# Notes on an antibody Fv against a HotDog ACOT-type domain

The starting design was an antibody Fv whose heavy chain (HC) and light chain (LC) sat across strands and loops of a HotDog ACOT-type domain-containing protein from Victivallales. All structures and binding outcomes here were computational judgments of a predicted interface, not measurements.

Target, possibly a single domain of the protein: MSQSPEQLPFFLGSRLVKELDLGVGGNLYGGRMLDFTAEQAAIHAARCTGESHPVGYRFSEFYLTRPVKAGEILDFYAGKPEFGRSSVTFSIEARVGGERALRGECTFVAIGPDGRKKALKERKP

Starting design: VH: QVQLVQSGAEVKKPGASVKVSCKASGYTFTKTAIHWVRQAPGQGLEWMGYINPKTGRTKYNEKFKGKATMTSDTSASTAYMELSSLRSDDTAVYYCARGYHRSSYFYYWGQGTTVTVSS VL: DIVMTQSPSTLSASVGDRVTITCKASQSISKYLAWYQQKPGKAPKLLISDASSLQSGVPSRFSGSGSGTEFTLTISSLQPDDFATYFCQQDVINEYTFGQGTKLEIK

Modelled complex:
């Protein structure tokens, strides 16, 4: 009996939304959502690659798909990573109570001390 | 394995209401939303809305606000969709559906429930 | 609201033909499009997710392509089992609109 594959199998972490995170309309400010998302993505990229500080290279079209209120918890998930020589790419979502609040795609790269791209240390899904 | 089993066909008169059930098994019921999709005879698919069983939160297609009410019972792993003030143009097959974990592409569908509204 | 428009509404073809069905979105939906097959009296079956990802158990003669606003479903060599109605569906902003459907009939 076949089972459906998990599209976003990697739980990255959670973030409590506080009143200090809100914009003028009483919803989580979009910039704070993107900040939370980038932080979770960078940590995930580091764990997948063994790099201590991989650099954000490309954040693809992000959709913010519902308003988020103070007191809600964002849960972050990633899809299967795809590796290049120096890069890792994965989809990312933030969810509130299982409902999507953000979706997009991230690419991070390994950079050497000379500021140039270098081969990844690991390719750990 | 994931299954969605819906209640049986209903025949109703105009003005009545109907409550269709969708019993889920083979997964943790609260992990994904249950969506409802309508198909009138000879017509295409229309998304009606969903319920998040964990929170009870719903979202409705604007066309069905005031017509449909979606609820769930987590202890019975069952979602419900009630149609009120039935009219003949509510005659359709009603499906429940869900995606994979954390996905909303509808991989799993119930068998459909035919609701017929006639005088 | 995002409107999904399929073309053609009906397509007549013979076994062995290559056919293409088009789905257009009223605004960019990135890659977030699915294709479904539905036979009379049955629930729809998911064929393709994320524009081009073929679901397990779906024959390789089916393929999907596109991003942004224009998407295609291609069947490279029709088989008798492929005569059905096909629907596209977007899922970019928690709105789950379907195209109106394309009925693929035997000629």
């Amino acid at each position: 009996m076949s089972q459906s594959p998990e599209q976003l199998p990697f739980f990255l972490g959670s973030r409590l939304v506080k009143e200090l995170d809100l914009g003028v309309g009483g919803n989580l400010y979009g910039g704070r959502m993107l900040d939370f998302t980038a932080e979770q993505a960078a940590i995930h990229a580091a764990r997948c690659t063994g790099e201590s500080h991989p650099v954000g290279y490309r954040f693809s079209e992000f959709y913010l798909t519902r308003p988020v209120k103070a007191g809600e918890i964002l849960d972050f998930y990633a899809g299967k990573p795809e590796f290049g020589r120096s890069s890792v790419t994965f989809s990312i979502e933030a969810r509130v109570g299982g409902e999507r609040a953000l979706r997009g795609e991230c690419t991070f790269v390994a950079i050497g001390p000379d500021g140039r791209k270098k081969a990844l240390k690991e390719r750990k899904p | 394995q994931v299954q969605l089993v819906q209640s049986g066909a209903e025949v109703k008169k105009p003005g009545a209401s109907v409550k269709v059930s969708c019993k889920a098994s083979g997964y943790t019921f609260t992990k994904t939303a249950i969506h409802w999709v309508r198909q009138a005879p000879g017509q295409g698919l229309e998304w009606m809305g969903y319920i998040n069983p964990k929170t009870g939160r719903t979202k409705y297609n604007e066309k069905f606000k005031g017509k449909a009410t979606m609820t769930s019972d987590t202890s019975a792993s069952t979602a419900y969709m009630e149609l009120s003030s039935l009219r003949s143009d509510d005659t359709a097959v009603y499906y429940c559906a869900r995606g994979y974990h954390r996905s909303s592409y509808f991989y799993y569908w119930g068998q459909g429930t035919t609701v017929t509204v006639s005088s | 609201d995002i409107v999904m428009t399929q073309s053609p509404s009906t397509l007549s073809a013979s076994v062995g033909d290559r056919v293409t069905i088009t789905c257009k979105a009223s605004q960019s939906i990135s890659k977030y499009l699915a294709w479904y097959q539905q036979k009379p009296g049955k629930a729809p079956k998911l064929l393709i997710s994320d524009a081009s990802s073929l679901q397990s158990g779906v024959p390789s003669r089916f393929s999907g392509s596109g991003s942004g606003t224009e998407f295609t479903l291609t069947i490279s060599s029709l088989q008798p089992d492929d005569f059905a109605t096909y629907f596209c569906q977007q899922d970019v902003i928690n709105e789950y609109t379907f195209g109106q459907g394309t009925k693929l009939e035997i000629k």

Numbering runs sequentially along each chain. The third HC loop lay against the target's N-terminal stretch, Ser4 to Gln7. HC Tyr50, Asn52 and Arg57 gathered around target Glu99. LC Tyr32 and Val92 rested on target Tyr63, while LC Asp91, LC Asn94 and HC Ser104 made polar contacts with target Arg100.

1. The first round put lysine in place of HC Tyr100 and phenylalanine in place of LC Tyr32. Modelling suggested that the pair hindered recognition of the target, and the starting design stayed. HC Tyr100 had lain against target Ser4, Pro5 and Gln7, and LC Tyr32 against target Tyr63 and Arg103. One swap traded a ring for a charge and the other removed a hydroxyl, but the variant could not be placed reliably, and neither could be singled out.

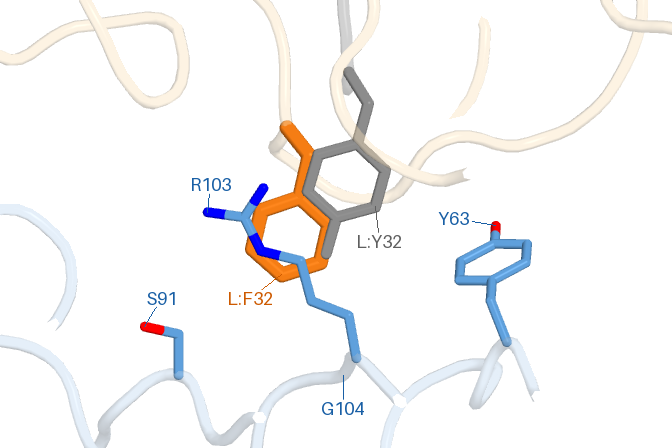
Phenylalanine in place of LC Tyr32 (old side chain gray, new orange), with target Tyr63 and Arg103 in blue. Here and below, any dashes link polar atoms that lie close in one sampled model; the text follows the consensus of the predictions, so the two can differ.

2. Leucine in place of HC Arg57, with aspartate in place of LC Ser49, sharply decreased predicted affinity, and both were dropped. HC Arg57 had formed a salt bridge with target Glu99, despite the like charge of target Arg66 nearby. LC Ser49, in the framework, had only grazed target Gln7. No dependable pose emerged, though leucine's inability to pair with glutamate was a plausible cause.

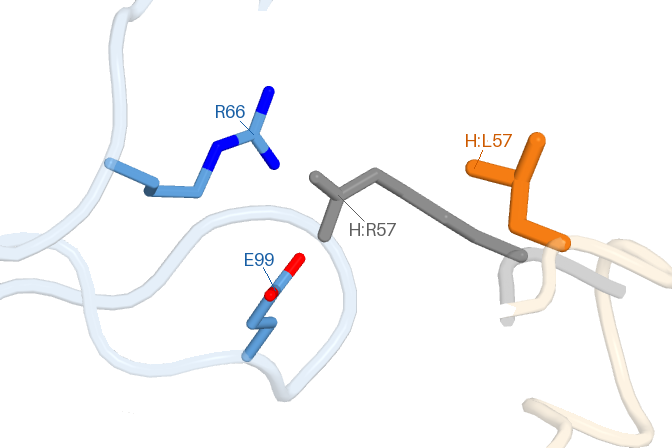
Leucine in place of HC Arg57, with target Arg66 and Glu99.

3. With phenylalanine in place of HC Asn52 and glycine in place of LC Ser56, modelled affinity appeared higher, making this the best design so far. HC Asn52 had hydrogen-bonded to the backbone of target Gly97; the ring instead spread over target Gly97, Gly98 and Glu99. Glycines leave backbone exposed, which may suit a flat aromatic face. LC Gly56 brushed target Gln3, where serine had made no lasting contact, and its share of the gain was unresolved.

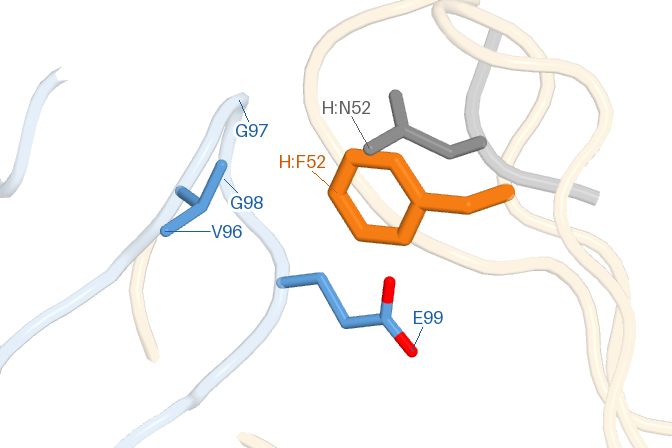
Phenylalanine in place of HC Asn52, with target Gly97, Gly98 and Glu99.

4. Adding phenylalanine in place of both HC Gly99 and HC Arg102 was expected to weaken binding, so neither was kept. HC position 99 made no lasting contact either way. HC Arg102 had hydrogen-bonded to the backbone of target Leu8 and leaned on target Tyr77; its replacement lay against target Leu8, Pro9 and Arg95. The binder shifted, parting LC Ile93 from target Thr65 and breaking a hydrogen bond from LC Asn94 to target Arg100, perhaps outweighing the new packing.

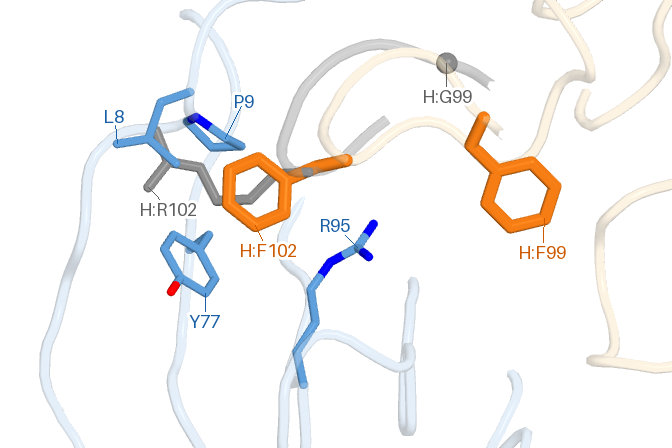
Phenylalanine in place of HC Arg102 and HC Gly99, with target Leu8, Pro9, Tyr77 and Arg95.

5. When leucine was introduced in place of HC Arg57 and methionine in place of HC Tyr105, the computed verdict was severe impairment, and the pair was discarded. HC Tyr105 had held no steady contact, and the variant found no reliable placement. Sharing the leucine with round 2, this result again suggested that the salt bridge to target Glu99 mattered.

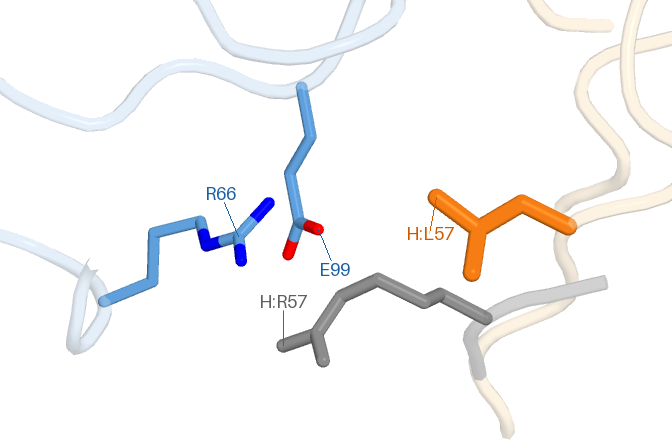
Leucine in place of HC Arg57, with target Arg66 and Glu99.

6. Proline in place of HC Arg102 and valine in place of HC Tyr107 probably loosened binding, by the prediction, and were set aside. Proline, which cannot donate hydrogen bonds, merely skimmed target Ser91 and Glu93, and valine lost the tyrosine's faint contact with target Ser4 and Pro5. The binder moved, with the same LC losses as in round 4.

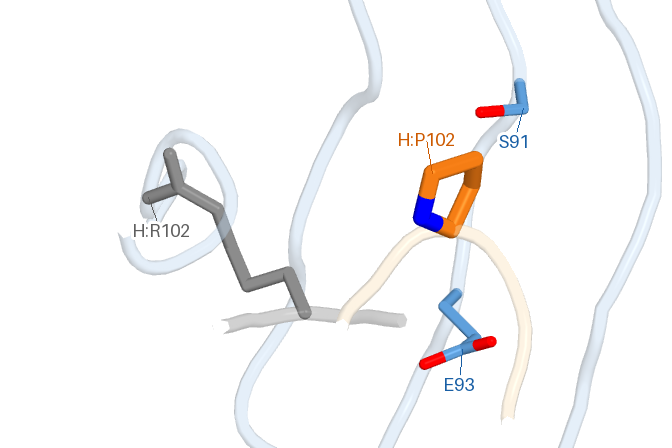
Proline in place of HC Arg102, the old binder overlaid on the new pose, with target Ser91 and Glu93.

7. Phenylalanine in place of HC Arg102 and threonine in place of HC Ser104 hindered recognition in the model and were not retained. Threonine preserved the hydrogen bond to target Arg100, and the ring met target Pro9 and Tyr77. The binder shifted and gained contacts with target Glu6, but those LC contacts went again. HC Arg102 thus seemed to help maintain a pose that engaged both chains.

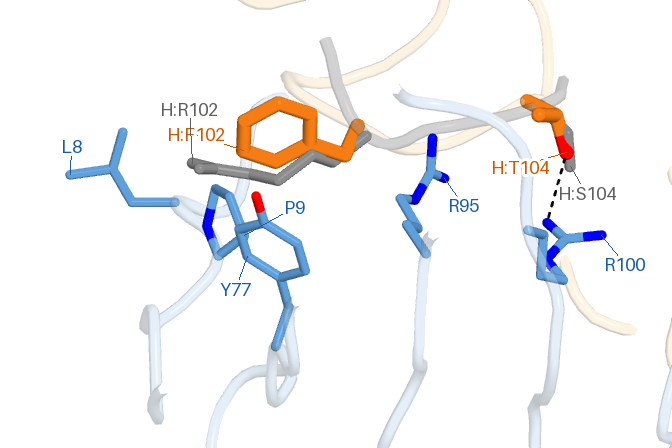
Phenylalanine in place of HC Arg102 and threonine in place of HC Ser104, with target Pro9, Tyr77, Arg95 and Arg100.

8. Tyrosine in place of HC Ser104 and glutamine in place of HC Tyr105 scarcely altered predicted affinity, so the round 3 design stood. Both new side chains lightly touched target Gln7. Target Arg100 lost hydrogen bonds from HC Ser104 and LC Asn94, while HC Arg102 settled against target Leu8, possibly compensating.

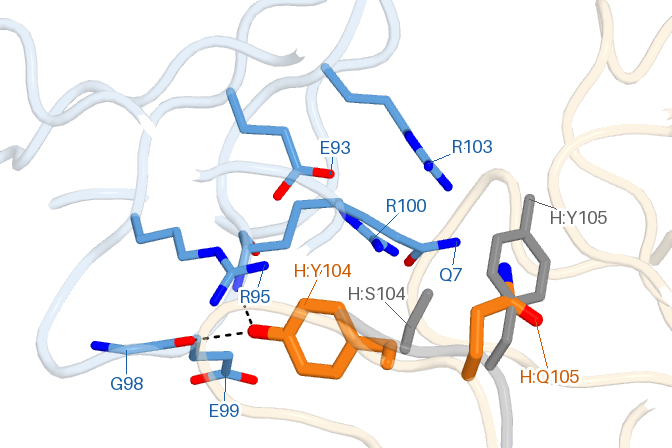
Tyrosine in place of HC Ser104 and glutamine in place of HC Tyr105, with target Gln7 and Arg100.

9. With serine in place of HC Thr55 and valine in place of HC Tyr107, computed affinity seemed level with the best design so far, which remained unchanged. Neither new residue steadily touched the target, and LC Ile93 slipped off target Thr65. The tyrosine's faint contacts appeared dispensable, making proline the likelier liability in round 6.

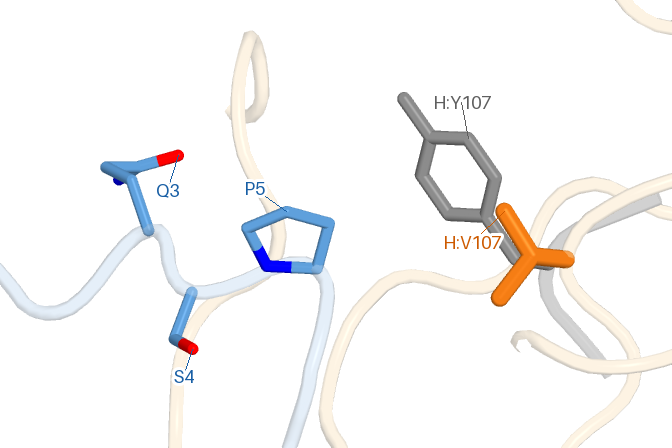
Valine in place of HC Tyr107, with target Gln3, Ser4 and Pro5.

10. Adding lysine in place of HC Tyr100 and arginine in place of HC Ser103 was expected to make binding weaker, and both were rejected. Lysine gave up the tyrosine's packing against target Pro5. The arginine, replacing a loosely engaged serine, lay along target Gln7 and formed a salt bridge with target Glu93, but approached the target's own Arg103. Repulsion, lost packing or both may have outweighed the bridge.

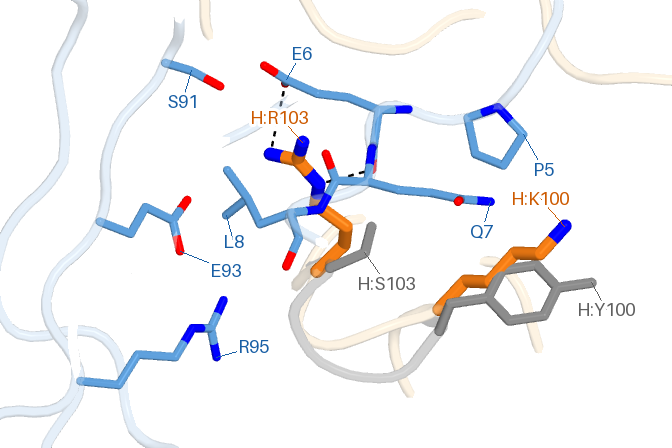
Arginine in place of HC Ser103 and lysine in place of HC Tyr100, with target Pro5, Gln7 and Glu93.

11. When lysine went in place of HC Tyr100 and aspartate in place of LC Asn94, the predicted verdict was a large impairment, and neither went forward. LC Asn94 had hydrogen-bonded to both the backbone and side chain of target Arg100. Aspartate might seem a natural partner for arginine, but it lacks the amide's hydrogen-bond donor. Without a trustworthy pose, its effect could not be separated from the lysine's.

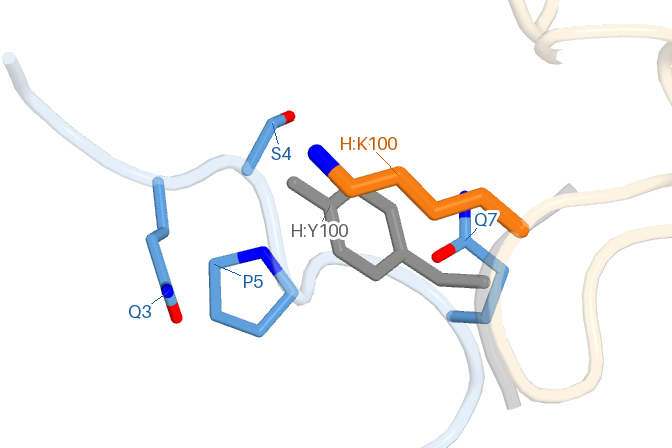
Lysine in place of HC Tyr100, with target Ser4, Pro5 and Gln7.

12. Asparagine in place of HC Lys31 and alanine in place of HC Tyr100 probably tightened binding, as modelled, and both joined the best design so far. Alanine still sat against target Pro5, so that contact needed no ring; a nonpolar surface may suit the proline better than lysine's charge. HC position 31 had no steady contact before or after, and the contacts left the gain unexplained.

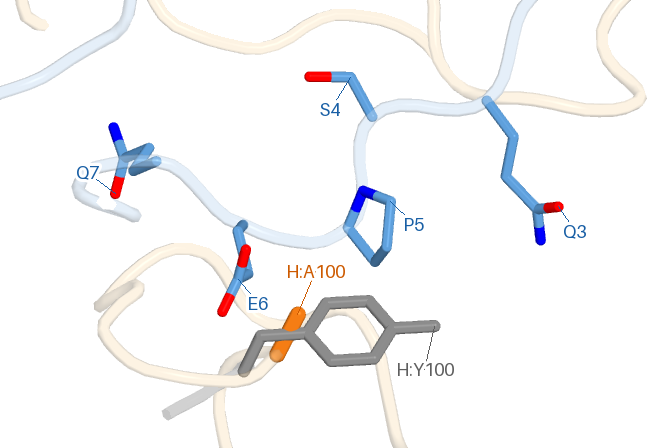
Alanine in place of HC Tyr100, with target Ser4, Pro5 and Gln7.

13. Leucine in place of LC Val92 and proline in place of LC Tyr96 greatly hindered recognition, the model suggested, and were abandoned. Leucine stayed on target Tyr63 and added a backbone hydrogen bond to target Arg103, while proline lost a glancing contact with target Arg100. Target Glu99 gained polar partners but lost its packing with HC Tyr50 and Phe52, and LC Ile93 left target Tyr63. Proline may have distorted the third LC loop, though neither swap was tested alone.

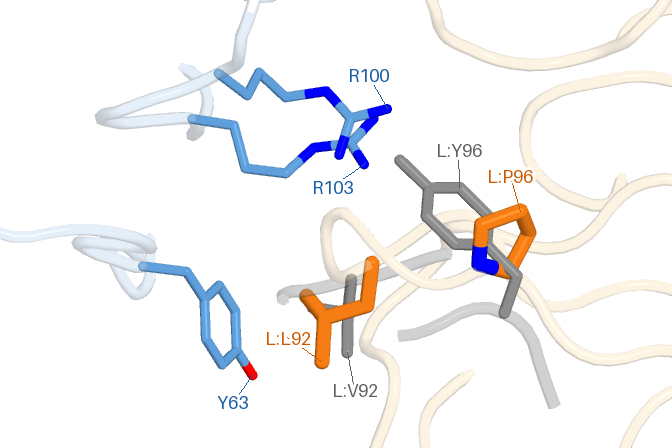
Leucine in place of LC Val92 and proline in place of LC Tyr96, with target Tyr63, Arg100 and Arg103.

14. Threonine in place of HC Ser103 and valine in place of LC Ser30 decreased predicted affinity, leaving the round 12 design ahead. There, HC Ser103 had hydrogen-bonded to target Gln7; threonine only grazed target Arg95, and HC His101 lost its packing against target Glu6. Valine met target Tyr63 more fully than serine had, apparently without offsetting those losses.

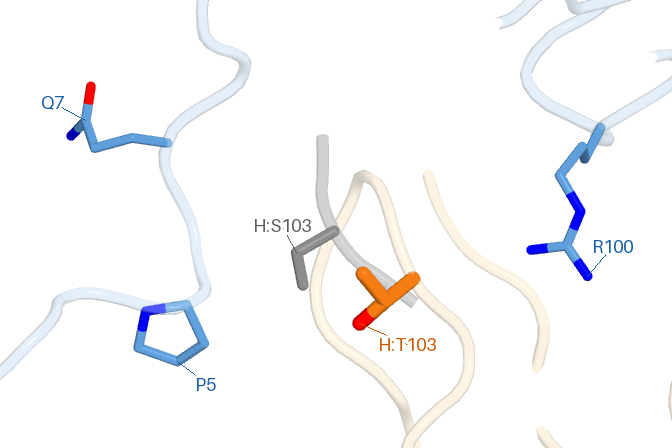
Threonine in place of HC Ser103, with target Pro5, Gln7 and Arg100.

15. With leucine in place of HC Pro53 and phenylalanine in place of HC Ser103, computed affinity appeared higher, and both were kept. The ring exchanged serine's hydrogen bond to target Gln7 for packing against target Pro5, a favorable kind of contact that neither arginine nor threonine had made. HC Leu53 made no lasting contact but may have reshaped its loop. The binder shifted, bringing HC Asn31 onto target Gly97 and Gly98 and pairing HC Arg98 with target Glu6, while HC Arg102 left target Tyr77. Neither swap could take sole credit.

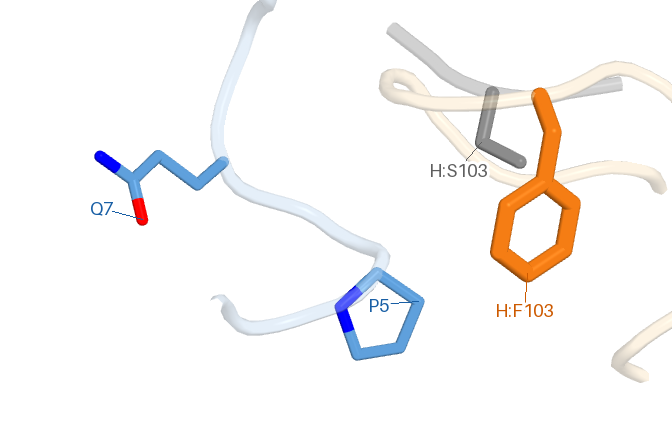
Phenylalanine in place of HC Ser103, with target Pro5 and Gln7.

The overall best was the round 15 design, carrying HC Asn31, Phe52, Leu53, Ala100 and Phe103, and LC Gly56. It was predicted to bind far better than the start, with moderate confidence in its interface.

Final design: VH: QVQLVQSGAEVKKPGASVKVSCKASGYTFTNTAIHWVRQAPGQGLEWMGYIFLKTGRTKYNEKFKGKATMTSDTSASTAYMELSSLRSDDTAVYYCARGAHRFSYFYYWGQGTTVTVSS VL: DIVMTQSPSTLSASVGDRVTITCKASQSISKYLAWYQQKPGKAPKLLISDASSLQGGVPSRFSGSGSGTEFTLTISSLQPDDFATYFCQQDVINEYTFGQGTKLEIK

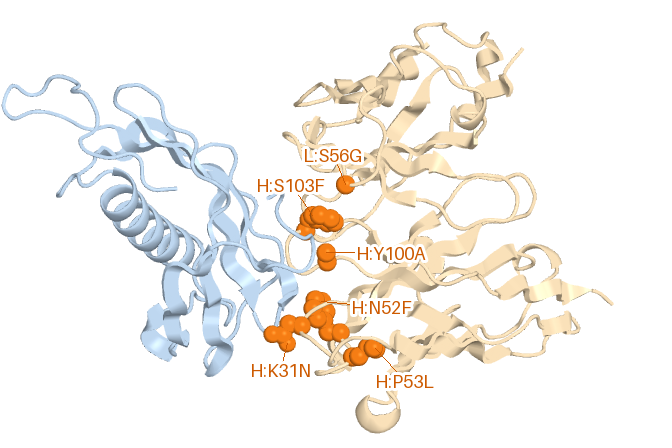
The final complex, target pale blue and binder pale orange, with side chains that differ from the start as orange spheres.

On this target, the predictions favored surrounding target Glu99 with a positive charge at HC 57, a hydrogen-bonding tyrosine at HC 50 and an aromatic face at HC 52. Target Pro5 suited nonpolar partners, small at HC 100 and aromatic at HC 103. Its polar neighbors were met by HC Arg98, His101, Arg102 and Tyr108. The favored LC kept Asp91 and Asn94 against target Arg100, with aromatic Tyr32 and aliphatic Val92 and Ile93 over target Tyr63.

The predictions repeatedly disfavored designs with leucine at HC 57, lysine at HC 100 or a nonpolar replacement for HC Arg102. Single rounds also argued against arginine or threonine at HC 103, aspartate at LC 94, and LC Leu92 combined with Pro96. Because every swap came paired with another, each preference remained an inference.